Nanobody binding to a Bacillota DUF4406 domain-containing protein

The surface that the nanobody covered on this DUF4406 domain-containing protein from Bacillota was made up of two loop stretches and parts of the neighboring helices. It offered exposed backbone, several hydrophobic side chains and an arginine. All structures and binding changes described here were computed by a model that judged predicted interfaces, and none was measured.

Target sequence: MKKIFASLPMAGKSYAEIRKGQESLLRKAKDILGEPVELIESLFTDAPNGSAPLWYLARSLELLSSADYVIFADGWATARGCRIEHRCAVEYGIKILGEEG

Starting nanobody: EVQLVESGGGLVEAGGSLRLSCVASGLTISSYSMAWFRQVPGQEREFVSHIGGGDGSTYYADSVKGRFTISRDNAKNAMYLQMNELKPDDTAVYYCAAGYDENVVIDIPPFYAFWGQGTQVTVSS

Numbering runs sequentially along each chain rather than by an antibody scheme. Below, position 59 (CDR2) and positions 100 to 114 (CDR3) belong to the binder, and all other residues to the target. A script chose the swaps and applied them to the current lead, the best design up to that point, against which each trial was compared.

Trial 1 made Y59Q and D107L. Y59 had grazed target S14 and E17, while D107 had rested on S14 and hydrogen bonded to the Y15 backbone. The variant ranked far worse, and the model could not place it reliably. Leucine's side chain cannot hydrogen bond, a plausible cost, though Y59Q may have contributed.

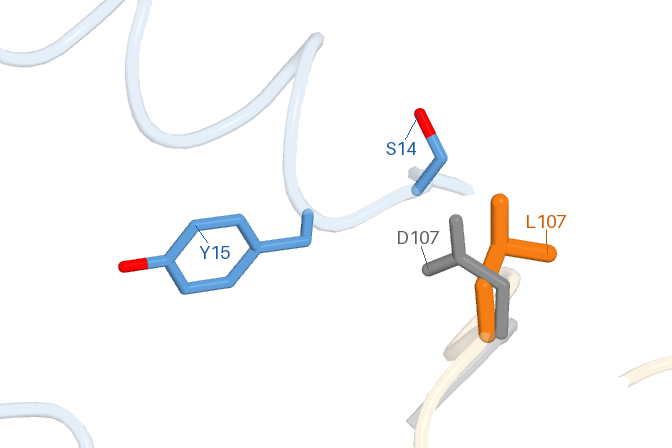
D107L laid onto the starting pose beside target S14 and Y15, with the old side chain gray, the new one orange and target residues blue. Only one of the repeated predictions is pictured each time, with dashes for its possible hydrogen bonds; the text follows the consensus of the predictions, so the two can differ.

Trial 2 paired D101N with E102I. D101 had brushed target A11 and G12, and E102 had lain against P53 and formed a salt bridge with R80. Predicted affinity decreased. N101 still brushed A11 and I102 touched P53 and R80, but the charge pairing was gone, which probably mattered.

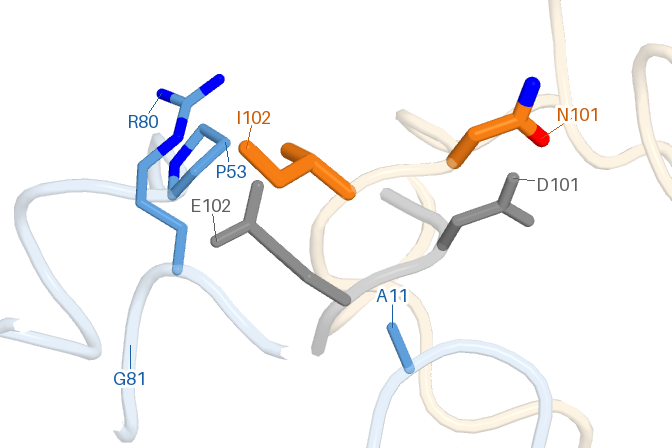
E102I and D101N near target A11, P53 and R80.

Trial 3 combined Y100R, E102R and V105A. Y100 had covered target A52 and P53, E102 had paired with R80, and V105 had sat against S14, Y15 and I18. Predicted affinity fell sharply. R102 found the S51 backbone and Y56, but R100 only skimmed P53 and A105 no longer reached I18. Lost hydrophobic contact and a positive charge replacing R80's partner were both likely costs.

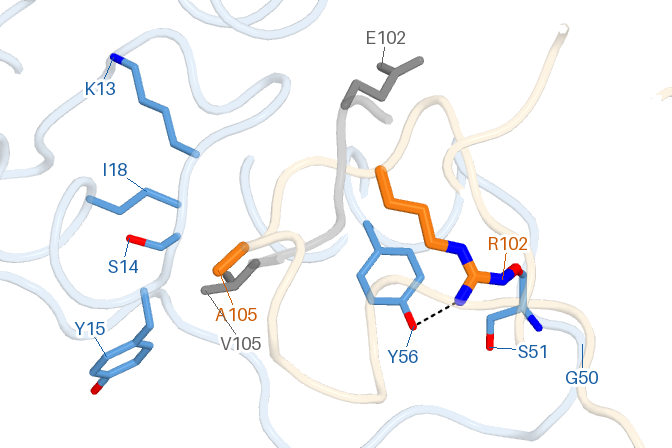
E102R and V105A with target S14, Y15, I18, S51 and Y56.

In trial 4 the swaps were N103G, I108V and F111L. N103 had touched target P53 and Y56, I108 had touched Y15, and F111 had lain along L43, F44 and T45. This design ranked worse. V108 kept Y15 and L111 met L43 and Y56, but G103 held no lasting contact. Smaller side chains presumably filled the site less well.

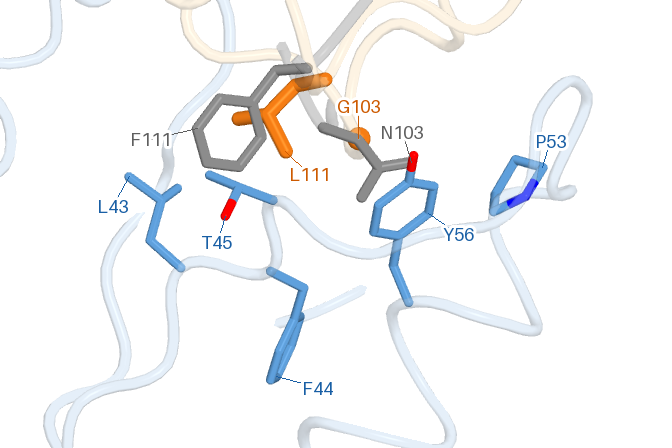
F111L and N103G with target L43, F44, T45, P53 and Y56.

Trial 5 joined N103G to I108N, again changing the residues against target P53 and Y56 and against Y15. It ranked far worse, with no dependable pose. The milder loss in trial 4 hinted that Y15 suited a hydrophobic neighbor, although those variants also differed at 111.

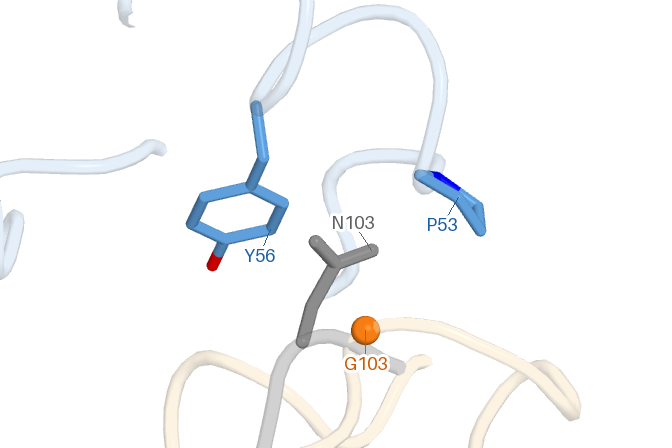
N103G beside target P53 and Y56.

Trial 6 introduced D101L, F111N and F114R. D101 had been close to target A11 and G12, F111 against L43 through T45, and F114 against G50. The result ranked far worse, and its binding position was uncertain. Trading both phenylalanines for polar residues may have removed too much hydrophobic surface.

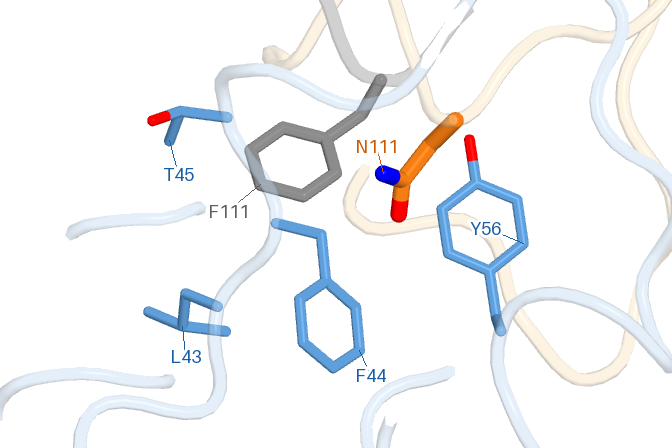
F111N near target L43, F44, T45 and Y56.

Trial 7 tested V104Y and F114H. V104 had lightly touched target M10 and K13, and F114 had rested on G50. There was a large decrease in predicted affinity. Y104 met G12 and made a backbone hydrogen bond with it, while H114 lost steady contact and F111 left T45. Either those losses or the added bulk at 104 could have been responsible.

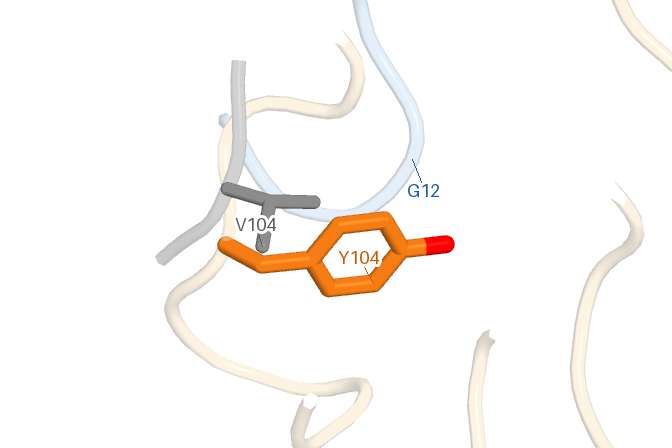
V104Y beside target G12.

Y59W and D101T made up trial 8. Both old residues had been peripheral, Y59 near target S14 and E17 and D101 near A11 and G12. The pair ranked worse. W59 settled against E17 and T101 grazed A11, but Y100 lost A52, V105 lost Y15 and F111 lost T45. New contacts elsewhere apparently did not compensate.

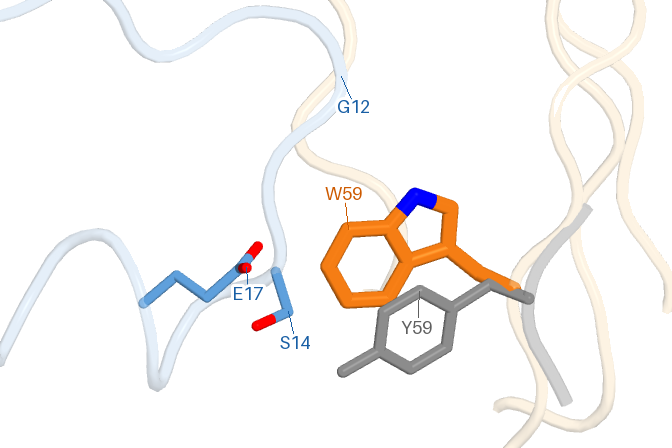
Y59W with target G12, S14 and E17.

Trial 9 brought together N103Y, I106V and F111Y. N103 had met target P53 and Y56, and F111 had met L43 through T45. I106 had run along G12, K13 and S14, bonding backbone to backbone with K13. Predicted affinity went down. Y103 and V106 kept their partners, while Y111 bonded to the F44 backbone and touched Y56 but left L43 and T45. That exchange of packing for a polar bond may have been unfavorable.

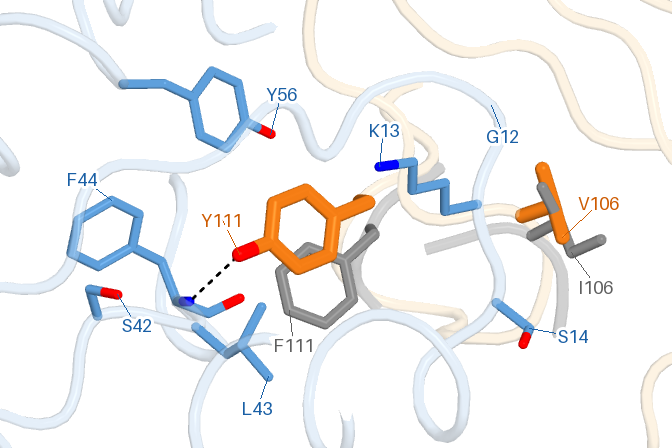
F111Y and I106V with target G12, K13, S14, L43, F44 and Y56.

Trial 10 brought together N103V, I106V and P110G. N103 had met target P53 and Y56, I106 the G12 to S14 stretch, and P110 had leaned on T45. Predicted affinity increased, and this design became the current lead. Both valines kept their partners, and G110 only skimmed F44 through A47 and Y56. Y100 gained a hydrogen bond to the S51 backbone, V104 gained a backbone bond with G12, and F111 now lay against L43 and Y56. Valine may have suited the nonpolar rings of P53 and Y56, and glycine may have relaxed the loop, but neither was tested alone.

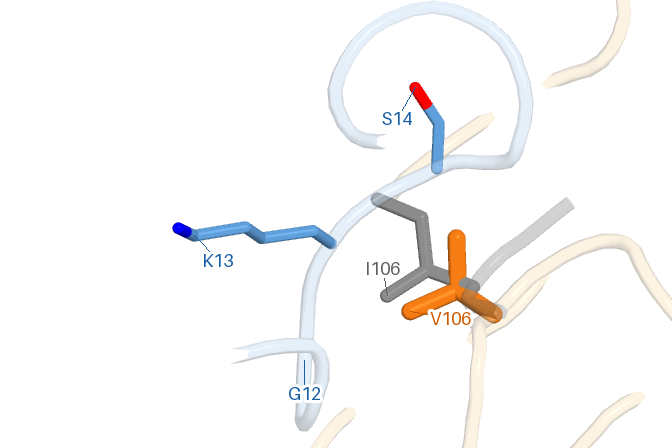
I106V along target G12, K13 and S14.

Trial 11 applied E102Q and V104Y to the new lead, where E102 had paired with target R80 and V104 had bonded to the G12 backbone. The variant ranked far worse and could not be docked with confidence. Glutamine resembles glutamate but lacks its charge, which pointed to the salt bridge, although V104Y had also accompanied a large loss earlier.

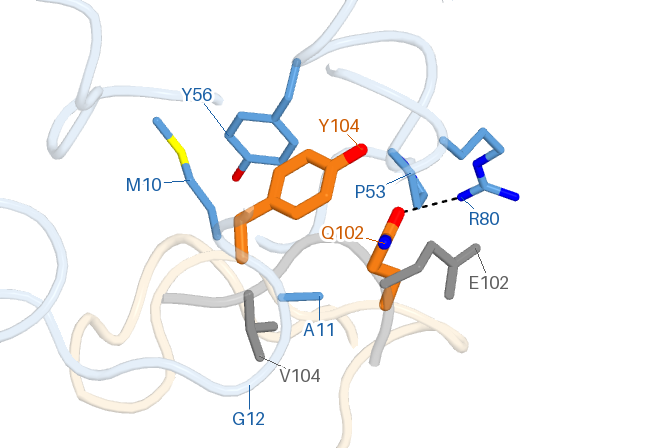
V104Y and E102Q near target G12, P53 and R80.

Trial 12 made V105Y, F111S and A113Y. V105 had touched target S14 and I18, F111 had touched L43 and Y56, and A113 had shared a backbone hydrogen bond with G50. Predicted affinity decreased. Y105 reached widely, to M10, Y15, I18 and L43 through T45, and Y113 lay against N49 and G50. However, S111 made no stable contact and Y100 lost its hold on S51 and A52, which may have outweighed the gains.

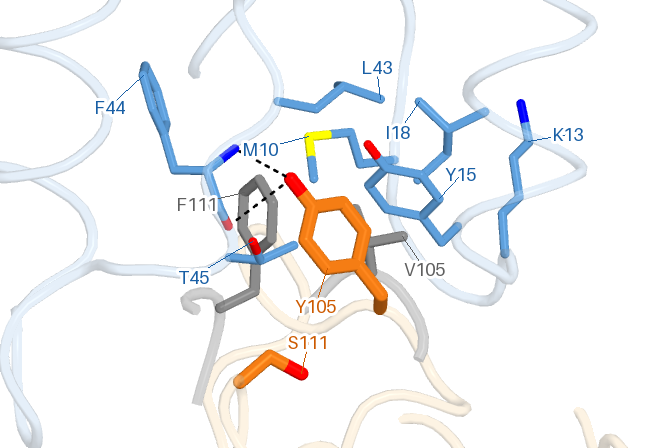
V105Y and F111S with target M10, Y15, I18, L43, F44 and T45.

Trial 13 comprised D101H, P109Y and F111W. D101 had grazed target A11 and G12, P109 had grazed T45, and F111 had rested on L43 and Y56. It ranked far worse. H101 and Y109 stayed peripheral, while W111 met M10 and Y56 and bonded to the F44 backbone. The bonds from Y100 to S51 and A113 to G50 disappeared, suggesting that the larger residues had shifted the loop.

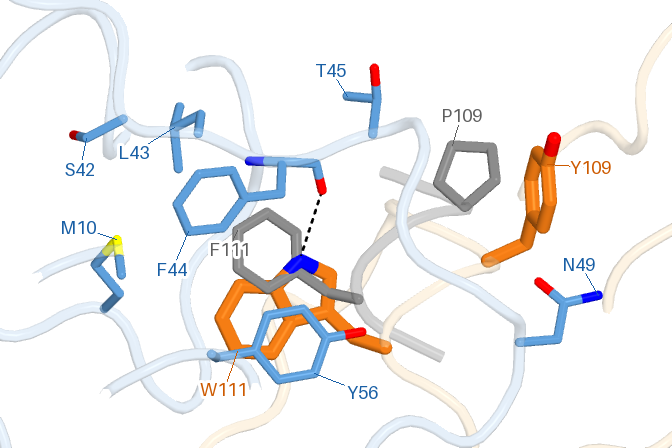
F111W and P109Y with target M10, F44, T45, N49 and Y56.

Trial 14 paired Y59H with G110D. Y59 had been loosely near target G12 and E17, and G110 near F44 through A47 and Y56. The design ranked better and became the current lead, retaining the swaps at 103 and 106. H59 lay against G12 and hydrogen bonded to its backbone, and D110 rested on T45. E102 regained P53, V105 regained Y15 and F111 regained T45, though the bonds from Y100 to S51 and V104 to G12 were lost. Firmer contact at two loose positions was a likely reason, but their shares could not be separated.

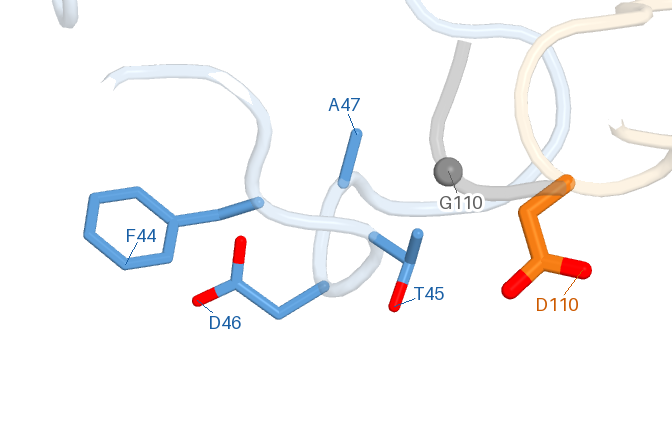
G110D beside target F44, T45, D46 and A47.

Trial 15 tried D107L, D110Q and A113P. D107 had touched target S14 and bonded to the Y15 backbone, D110 had touched T45, and A113 had touched G50. Predicted affinity dropped steeply, with no reliable pose. As in trial 1, the side chain at 107 could no longer hydrogen bond, and proline may also have constrained the backbone beside G50.

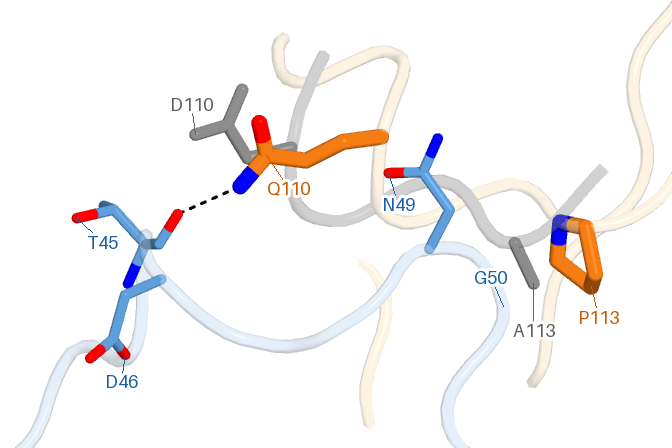
D110Q and A113P near target T45, D46, N49 and G50.

In trial 16 the swaps were V103I and Y112K. V103 had sat against target P53 and Y56, whereas Y112 had had no persistent target partner. The variant ranked far worse, and the model settled on no trustworthy complex. The contacts did not explain this, though Y112 might have supported the loop's own shape.

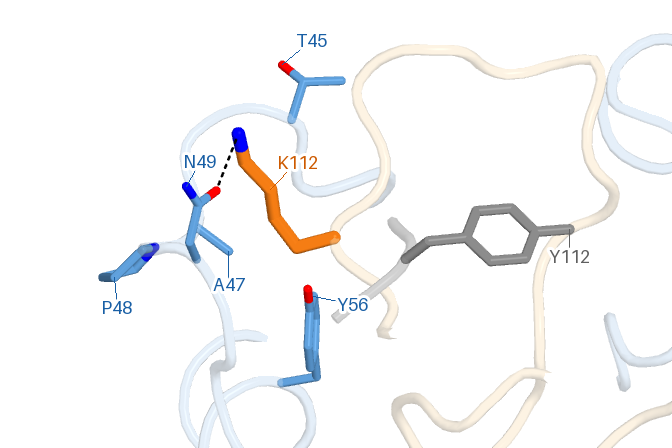
Y112K near target T45, A47, P48, N49 and Y56.

Trial 17 combined V103T, I108S and A113G, at residues that had touched target P53 and Y56, Y15, and G50 respectively. A decrease in predicted affinity followed. T103 kept its partners, but S108 fell away from Y15, G113 only brushed N49 and G50, and F111 lost Y56. Reduced hydrophobic contact was the likely cause.

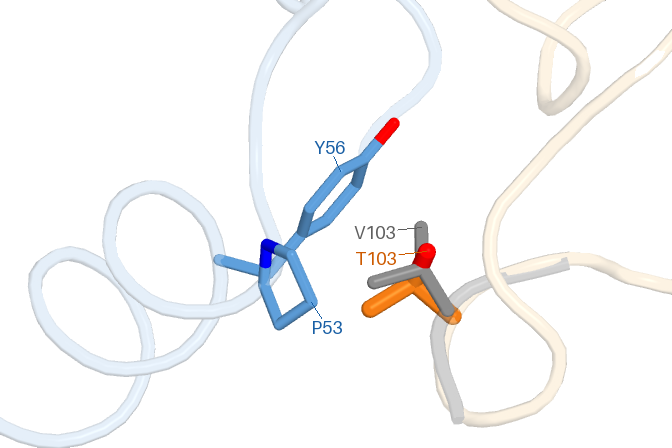
V103T against target P53 and Y56.

Trial 18 made D110E and Y112V. D110 had rested on target T45, and Y112 had lacked steady contact. This pair ranked far worse, leaving the pose unresolved. Both variants that replaced Y112 had fared this way, but so had both that lengthened D110, so the cause remained open.

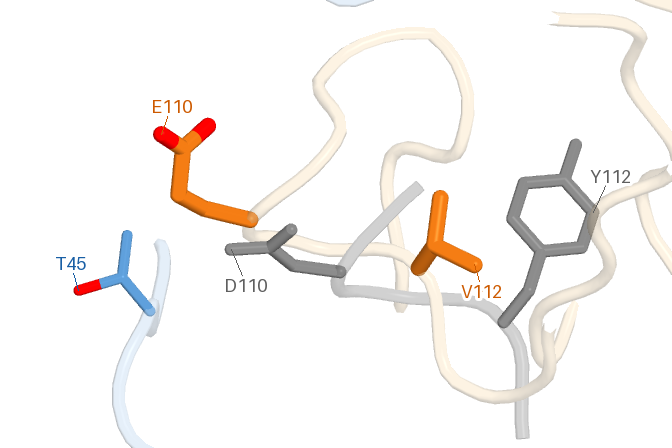
D110E and Y112V with target T45.

The best design overall came from trial 14 and carried Y59H, N103V, I106V and P110D, the last by way of glycine. It ranked far better than the start, and its interface was predicted with confidence.

Final nanobody: EVQLVESGGGLVEAGGSLRLSCVASGLTISSYSMAWFRQVPGQEREFVSHIGGGDGSTHYADSVKGRFTISRDNAKNAMYLQMNELKPDDTAVYYCAAGYDEVVVVDIPDFYAFWGQGTQVTVSS

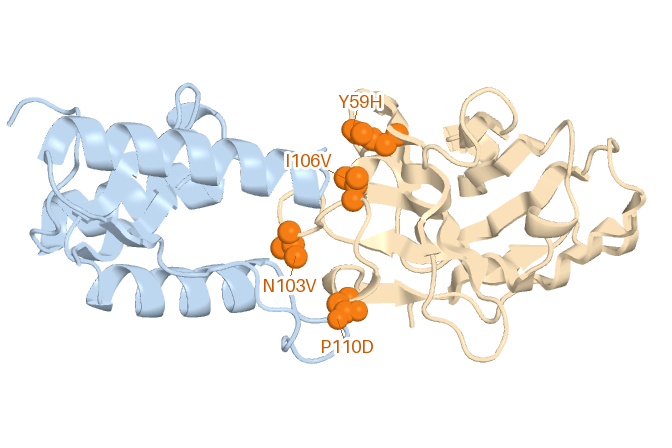
The whole final complex, with the target pale blue, the binder pale orange and the side chains changed from the start as orange spheres.

The predictions favored a binder whose CDR3 spanned both target loops with closely fitting hydrophobic side chains. These were tyrosine at 100 over A52 and P53, valine at 103 against P53 and Y56, valine at 105 and isoleucine at 108 around Y15, and phenylalanine at 111 by F44, T45 and Y56. Valine at 106 followed G12 to S14 and bonded to K13 through its backbone, while alanine at 113 met G50. The favored polar partners were glutamate at 102 for R80, aspartate at 107 for the Y15 backbone, histidine at 59 for the G12 backbone and a short residue such as aspartate at 110 beside T45.

Because swaps always came in groups, the cautions remained inferences. The predictions disfavored removing the negative charge at 102 or 107, glycine at 103, tyrosine at 104, polar residues at 108 and every replacement tried for F111. They also favored leaving D101, Y112 and F114 alone, although these touched the target little in the best design.